Interviewer: The starting design is an antibody Fv against an XRE family transcriptional regulator.

Target: MELQITLEAARVMMGYSLKEAAKLFDVHHQTLANWEQDPNKMKQKYVQLIPEIYHFPTANIFFGSKDEFIRYKLHNDSFLIK

Starting design: VH: QVQLVQSGAEVKKPGASVKVSCKASGYDVLHSLINWMRQAPGQGLEWMGWILFSDGFKTYADKFQGRVTFTLDTSISTAYMELSRLRSDDTAVYYCARRDTRSDDNKGLDIWGQGTLVTVSS VL: DVVMTQSPLSLPVTLGQPASISCRSSQSLVTRNGFTNLHWYLQKPGQSPQLLIYEVSNRFSGVPDRFSGSGSGTDFTLKISRVEAEDVGVYYCMQNRGAPITFGQGTKLEIK

The predicted pose of the binder on its target:
């Protein structure tokens, strides 16, 4: 499996604030903040916009919970946590 | 009180490594993008890279790729910068500074550590 | 990389007089949805940098209103309406539109 980063990290890589990115998704910035906290709430129509907006493949974004991400990092680790 | 506190000054010989710590307190560090900069004596600020506390995502400036490593210890809210194969022109004050990634807007680097002098001399 | 160019690099000023510092970027700092990621810092003697102005013109908390920022696109200006002794130091502009973050060379303000 390819190395994965969080939805927040993808936005940060682009240098976007929540307001900047949310405007590109055409949602309120609190909605985007909620997606970053719980990506399962992000509907597929918005997920499909990620490559256009963040210039980043969705395959490299972890959409699970924070607890799941921590477990993912522990099992796959040394490449992200170093 | 919101702050970043760095480890103390270090004196190193060429070829050695140095590891500088940056401990955050007074706020939720999870959404901190910790940036590392350095400033050689009498010179300007030079960005070395960043690391995101929440997932360890990191970017190194091209100049330092291969010599610098950023790490986190989330249990004590601390970021680390390690620079290897030191040479005399690595003598500088090293700073950590945060960007708050949960802020609605881009406030730049709003909290800075006090700096850590690293002296590399033969 | 975005190159940030400041002028002047040395700025002697009489107390109580205005000061103006210019910063130019090699590329537009405006994002495609209209935000401009240009910030100003002051590094007082012996201190770490402190944020003065973010996103061109917004004063950071606790910054006196004698400091103001303006500009657009690639050309930006920091103004101090009346220089005080505590304003001595090196001023930097910085862009963080994306990696790498880059700083101007610095402008050393001193009282003459």
């Amino acid at each position: 499996m390819e190395l994965q980063i969080t939805l927040e990290a993808a936005r940060v890589m682009m240098g976007y604030s929540l307001k900047e990115a949310a405007k590109l998704f055409d949602v309120h910035h609190q909605t985007l903040a909620n997606w970053e906290q719980d990506p399962n709430k992000m509907k597929q129509k918005y997920v499909q916009l990620i490559p256009e907006i963040y210039h980043f493949p969705t395959a490299n974004i972890f959409f699970g919970s924070k607890d799941e991400f921590i477990r993912y990092k522990l099992h796959n680790d040394s490449f992200l946590i170093k | 009180q919101v702050q970043l506190v760095q480890s103390g000054a270090e004196v190193k010989k060429p070829g050695a490594s140095v590891k500088v710590s940056c401990k955050a307190s007074g706020y939720d560090v999870l959404h901190s993008l910790i940036n590392w900069m350095r400033q050689a004596p009498g010179q300007g600020l030079e960005w070395m890279g960043w690391i995101l506390f929440s997932d360890g995502f990191k970017t190194y400036a091209d100049k330092f790729q291969g010599r610098v490593t950023f790490t986190l210890d989330t249990s004590i809210s601390t970021a680390y910068m390690e620079l290897s194969r030191l040479r005399s022109d690595d003598t500088a004050v090293y700073y950590c500074a945060r960007r708050d990634t949960r802020s609605d807007d881009n406030k730049g680097l709003d909290i800075w550590g006090q700096g850590t002098l690293v002296t590399v001399s033969s | 990389d975005v190159v940030m160019t400041q002028s002047p690099l040395s700025l002697p000023v009489t107390l109580g007089q205005p000061a103006s510092i210019s910063c130019r970027s090699s590329q537009s700092l405006v994002t495609r949805n209209g935000f401009t990621n240009l910030h100003w810092y002051l590094q007082k003697p012996g201190q770490s940098p402190q944020l003065l102005i973010y996103e061109v013109s917004n004063r950071f908390s606790g910054v006196p209103d004698r400091f103001s920022g303006s500009g657009s696109g690639t050309d930006f200006t920091l103004k101090i309406s009346r220089v005080e002794a505590e304003d001595v130091g090196v001023y930097y502009c910085m862009q963080n539109r994306g990696a790498p973050i880059t700083f101007g060379q610095g402008t050393k303000l001193e009282i003459k």

How does it sit?

Designer: Numbering each chain sequentially, heavy-chain Leu33, Leu52 and Phe57 cover a patch around target Ala9, Val12 and Met13, while heavy-chain His31, Ser54 and Thr101 hydrogen-bond to target Glu8. The third heavy-chain loop follows target Ser17 to Lys19, and the first light-chain loop meets target Glu20, Lys23 and Leu24. All structures and outcomes here are computed, not measured.

Interviewer: Which way does binding move with heavy-chain serine 54 to arginine and glycine 56 to isoleucine?

Designer: Downward, in the prediction. Arg54 gives up the hydrogen bond to target Glu8 and, although touching target Phe69, sits near target Lys66, which may repel it. Ile56 finds no lasting contact.

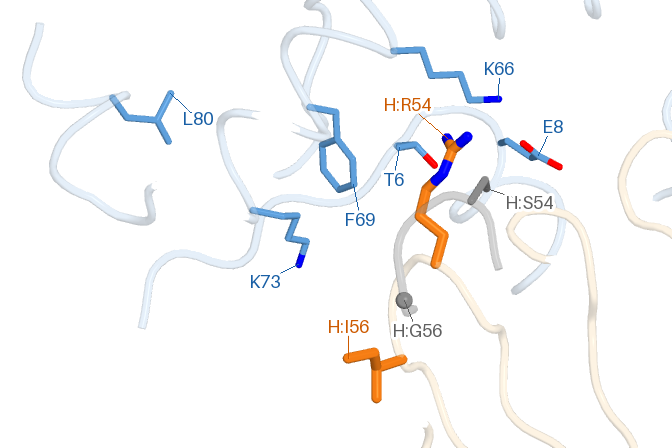
Heavy-chain serine 54 to arginine and glycine 56 to isoleucine (old gray, new orange), with target Glu8, Lys66 and Phe69 (blue). Dashes in these pictures mark polar contacts in a single prediction; the text goes by what most predictions agree on, which may be fewer bonds.

Interviewer: Should light-chain threonine 31 to arginine and arginine 32 to tryptophan improve it?

Designer: No, expect no meaningful change. Arg31 reaches target Tyr16 and the Met14 backbone, while Trp32 rests on target Leu24 as arginine does. The added contacts bring no evident benefit, so neither replacement is kept.

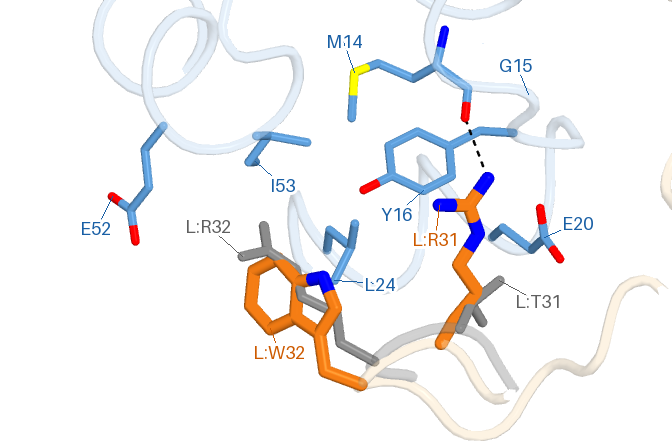
Light-chain threonine 31 to arginine and arginine 32 to tryptophan, with target Met14, Tyr16 and Leu24.

Interviewer: What is the net effect of heavy-chain aspartate 55 to valine with light-chain arginine 32 to tyrosine?

Designer: A predicted loss. Val55 touches target Ala9 and Phe69 but drops aspartate's hydrogen bonds to target Thr6, and heavy-chain Ser54 loses its bond to target Glu8. Tyr32 stays against target Leu24.

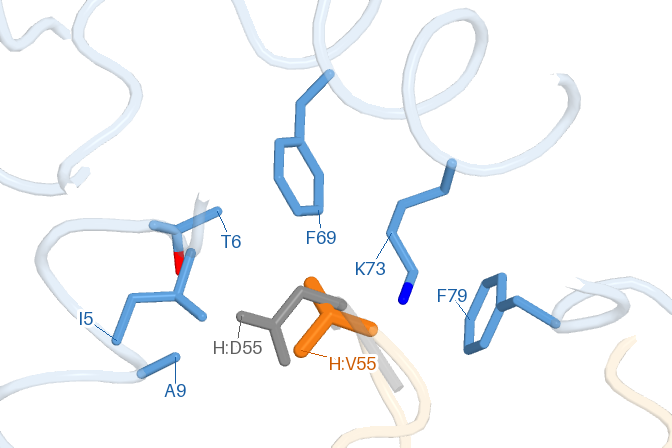
Heavy-chain aspartate 55 to valine, with target Thr6, Ala9 and Phe69.

Interviewer: What would you expect from heavy-chain arginine 99 to tyrosine and light-chain phenylalanine 35 to aspartate?

Designer: I expect weaker binding. Arg99 originally bonds to the target Gly15 backbone, and Phe35 lies against target Lys19 and Glu20. Aspartate might repel that glutamate, but the variant cannot be placed reliably.

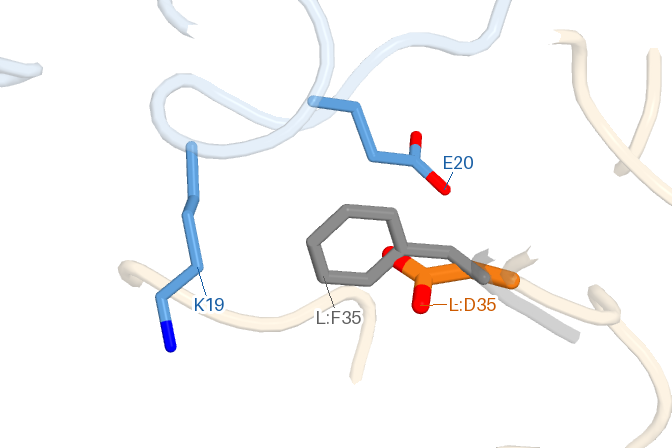
Light-chain phenylalanine 35 to aspartate, with target Lys19 and Glu20.

Interviewer: Do heavy-chain leucine 30 to aspartate and light-chain asparagine 37 to tryptophan make it stick better?

Designer: No, predicted binding worsens. Leu30 starts against target Lys66, and Asn37 hydrogen-bonds to target Glu20. Tryptophan may be too bulky there, though the new contacts are uncertain.

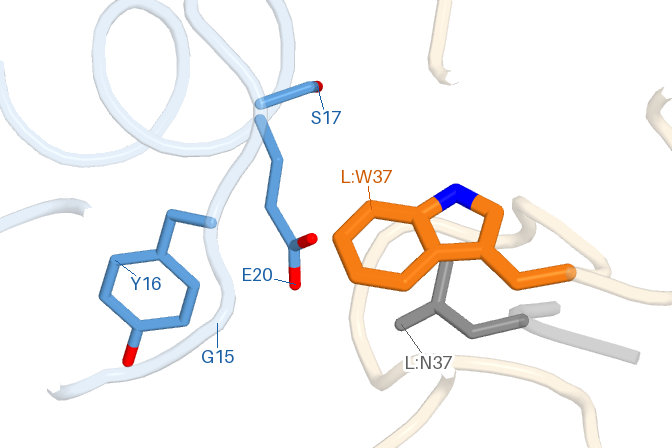
Light-chain asparagine 37 to tryptophan, with target Ser17 and Glu20.

Interviewer: Is affinity gained or lost with heavy-chain glycine 56 to histidine and arginine 99 to serine?

Designer: Lost, as modelled. Neither new residue holds a contact. Glycine only grazes target Leu80, but arginine bonds to the target Gly15 backbone, probably beyond serine's reach.

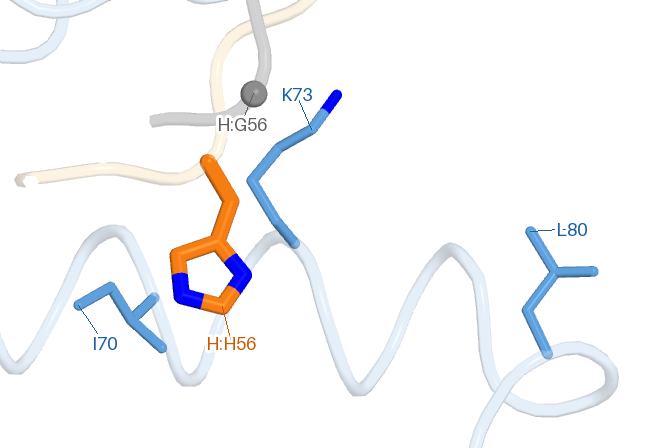
Heavy-chain glycine 56 to histidine, with target Lys73 and Leu80.

Interviewer: Where does binding go with heavy-chain leucine 52 to lysine and lysine 58 to tryptophan?

Designer: Sharply downward, by prediction. Leu52 nestles against target Glu8 and Ala9, whereas Lys58 has no stable partner. Burying a charge in leucine's place could be costly, but no dependable structure confirms that.

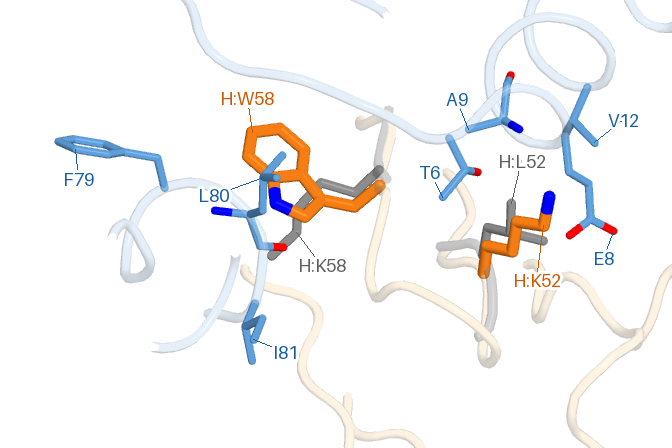
Heavy-chain leucine 52 to lysine and lysine 58 to tryptophan, overlaid on the earlier pose, with target Glu8, Ala9 and Leu80.

Interviewer: Should we expect improvement from heavy-chain aspartate 55 to tryptophan and threonine 101 to lysine?

Designer: No, expect a steep decline. Compact side chains that hydrogen-bond to target Thr6 and Glu8, respectively, become much larger. Crowding is plausible, although the resulting arrangement is unresolved.

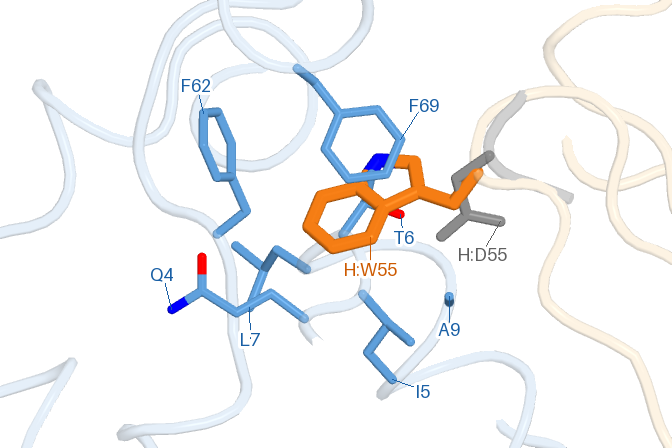
Heavy-chain aspartate 55 to tryptophan, overlaid on the earlier pose, with target Thr6 and Phe69.

Interviewer: What is the net effect of heavy-chain threonine 101 to valine with light-chain threonine 31 to arginine?

Designer: A predicted gain over the starting design, so both enter the best design so far. Val101 trades threonine's hydrogen bond to target Glu8 for packing, while keeping contact with target Val12 and its backbone bond to target Arg11. Arg31 again reaches target Met14 and Tyr16. Its earlier neutral round suggests that nonpolar valine matters more, without isolating it.

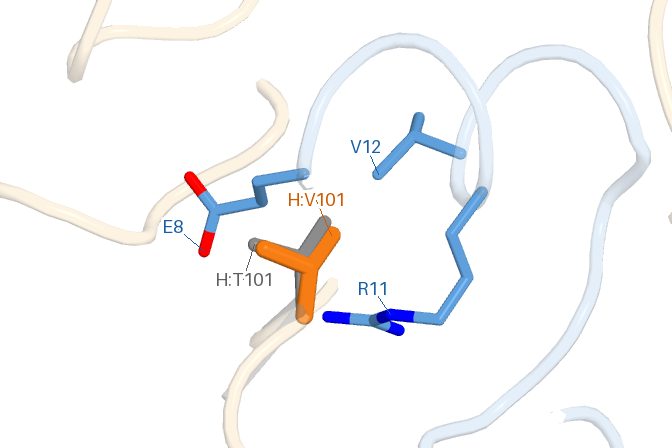
Heavy-chain threonine 101 to valine, with target Glu8, Arg11 and Val12.

Interviewer: What might heavy-chain aspartate 104 to asparagine and light-chain arginine 31 to phenylalanine do?

Designer: Probably nothing, the prediction says, so neither stays. Asn104 preserves aspartate's contacts, and heavy-chain Asp105 gains a salt bridge to target Lys19. Phe31 still touches target Tyr16 but cannot bond to the target Met14 backbone.

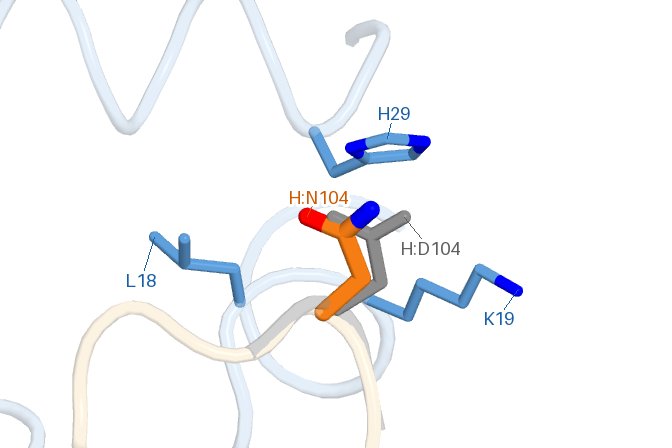
Heavy-chain aspartate 104 to asparagine, with target Lys19 and His29.

Interviewer: Does it stick better with heavy-chain serine 54 to glutamate and light-chain phenylalanine 35 to aspartate?

Designer: No, computed binding worsens. Glu54 bonds to target Thr6 but brings negative charge beside target Glu8. Asp35 hardly reaches target Glu20, where the ring previously rests. Repulsion and lost packing may both contribute.

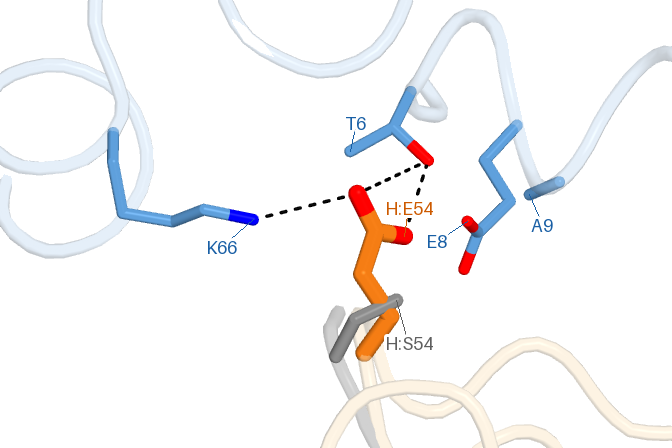
Heavy-chain serine 54 to glutamate, with target Thr6 and Glu8.

Interviewer: Do heavy-chain aspartate 55 to serine and aspartate 104 to proline gain or lose affinity?

Designer: They gain predicted affinity, and both are kept. Ser55 leaves target Thr6, stays against target Phe69 and bonds through its backbone to target Lys73. Pro104 loses a hydrogen bond to target His29 but retains the backbone bonds to target Ser17 and Lys19, perhaps stiffening the loop. Heavy-chain Asp105 also pairs with that lysine.

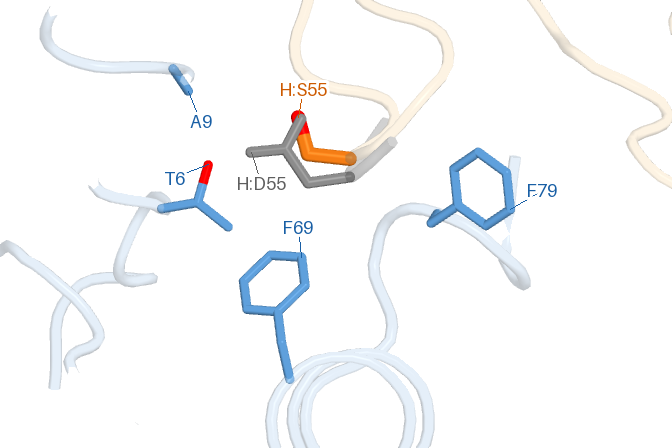
Heavy-chain aspartate 55 to serine, with target Thr6 and Phe69.

Interviewer: Which way do heavy-chain asparagine 106 to serine and light-chain glycine 98 to valine move binding?

Designer: Downward, as modelled. Both original residues only skim the target around Gly15; Ser106 brushes target Ser17, and Val98 holds no contact. Heavy-chain Arg99 loses its bond to target Gly15, suggesting an indirect effect.

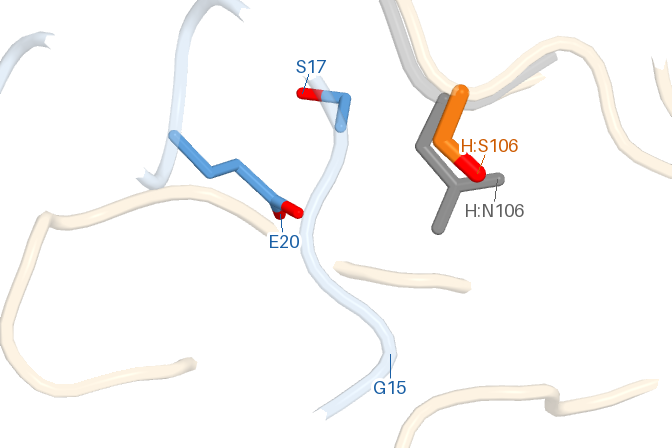
Heavy-chain asparagine 106 to serine, with target Gly15, Ser17 and Glu20.

Interviewer: Should heavy-chain leucine 33 to tyrosine and light-chain asparagine 96 to leucine help?

Designer: No, expect a large decline. Tyr33 still meets target Val12, Leu96 loses a faint contact with target Gly15, and heavy-chain Arg99 loses a bond to the target Tyr16 backbone. These small shifts hardly explain such a drop.

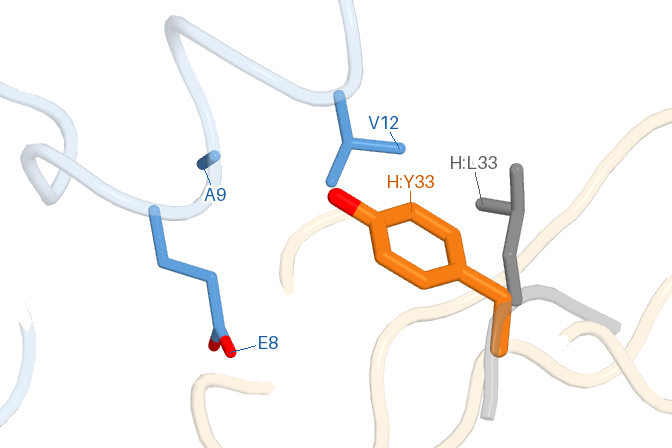
Heavy-chain leucine 33 to tyrosine, with target Ala9 and Val12.

Interviewer: What is the net result of heavy-chain leucine 30 to aspartate with light-chain arginine 31 to threonine?

Designer: No net effect is predicted, so neither is adopted. Asp30 turns a glancing contact with target Lys66 into a salt bridge, while Thr31 gives up target Met14 and Tyr16. These may cancel, or both may matter little.

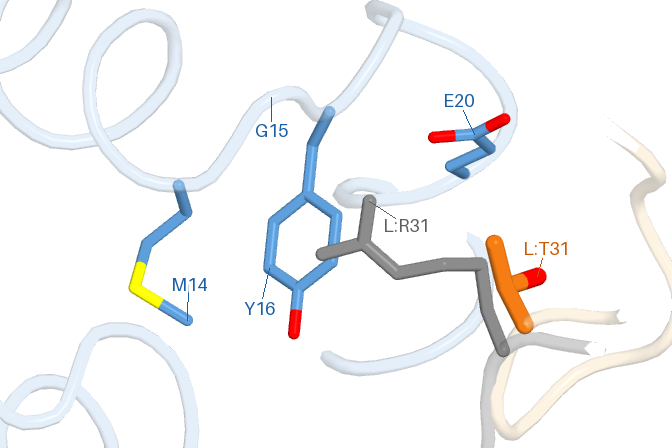
Light-chain arginine 31 to threonine, with target Met14, Tyr16 and Glu20.

Interviewer: What do you expect from heavy-chain proline 104 to aspartate and light-chain phenylalanine 35 to tyrosine?

Designer: Weaker binding is expected. Asp104 regains its bond to target His29, but heavy-chain Asp105 loses its salt bridge to target Lys19. Tyr35 sits much like phenylalanine. That hints at a preference for proline, though the added hydroxyl could also matter.

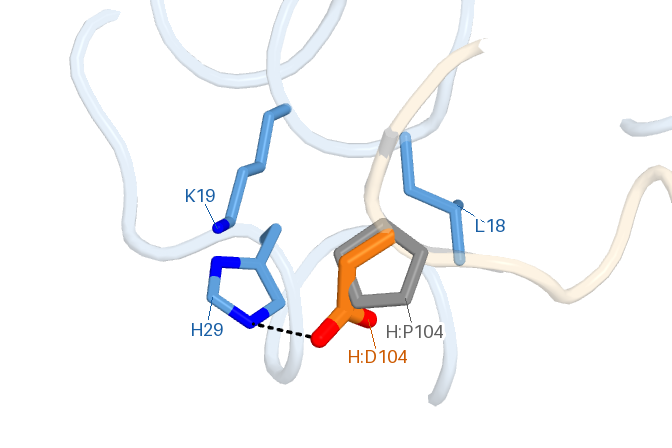
Heavy-chain proline 104 to aspartate, with target Lys19 and His29.

Interviewer: Do heavy-chain serine 103 to isoleucine and light-chain asparagine 33 to serine make it stick better?

Designer: Yes, predicted binding improves, and both stay. Ser33 hydrogen-bonds to the side chain of target Glu20 instead of its backbone, and a hydroxyl suits a carboxylate. Ile103, like serine, only grazes target Leu18. Their contributions cannot be separated.

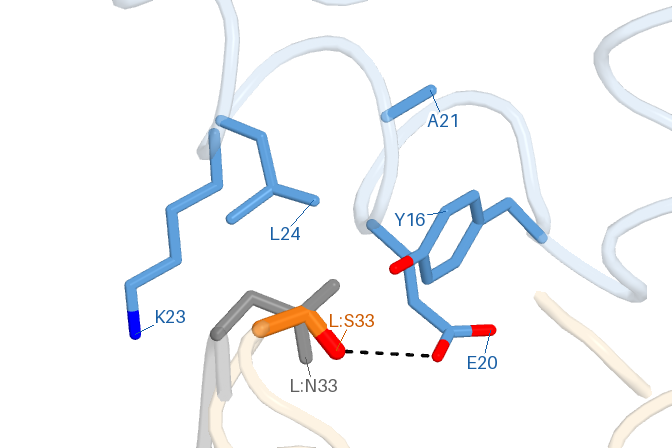
Light-chain asparagine 33 to serine, with target Glu20, Lys23 and Leu24.

Interviewer: Which design is best overall?

Designer: The one carrying heavy-chain Ser55, Val101, Ile103 and Pro104 with light-chain Arg31 and Ser33. It is predicted to bind far better than the start, with a confidently modelled interface.

Its sequence: VH: QVQLVQSGAEVKKPGASVKVSCKASGYDVLHSLINWMRQAPGQGLEWMGWILFSSGFKTYADKFQGRVTFTLDTSISTAYMELSRLRSDDTAVYYCARRDVRIPDNKGLDIWGQGTLVTVSS VL: DVVMTQSPLSLPVTLGQPASISCRSSQSLVRRSGFTNLHWYLQKPGQSPQLLIYEVSNRFSGVPDRFSGSGSGTDFTLKISRVEAEDVGVYYCMQNRGAPITFGQGTKLEIK

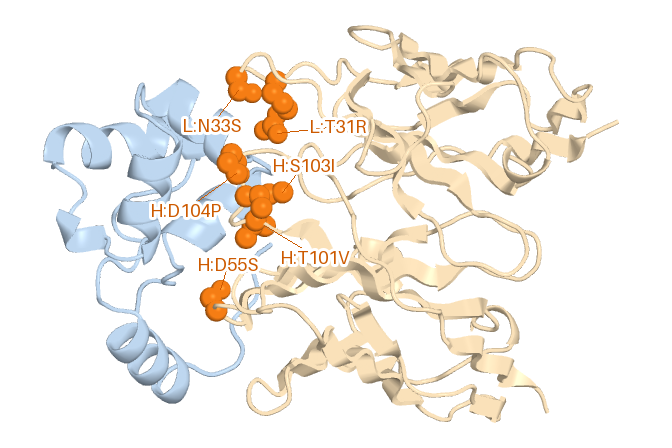
The final complex, with the target pale blue, the binder pale orange and changed side chains as orange spheres.

Interviewer: What does this target want from a binder?

Designer: The predictions favor nonpolar side chains at heavy-chain 33, 52, 57 and 101 over target Ala9 and Val12, with heavy-chain His31 and Ser54 bonding to target Glu8. They favor a small serine at heavy-chain 55, and backbone pairing along target Ser17 to Lys19 through heavy-chain Pro104, beside acidic Asp105. Around target Glu20, they favor light-chain Ser33 and Asn37 as hydrogen-bond donors and Phe35 as a ring.

Because replacements come in pairs, the cautions are tentative: avoid charge at heavy-chain 52 and 54 or light-chain 35, large aromatics at heavy-chain 33 and 55 or light-chain 37, and removing heavy-chain Arg99.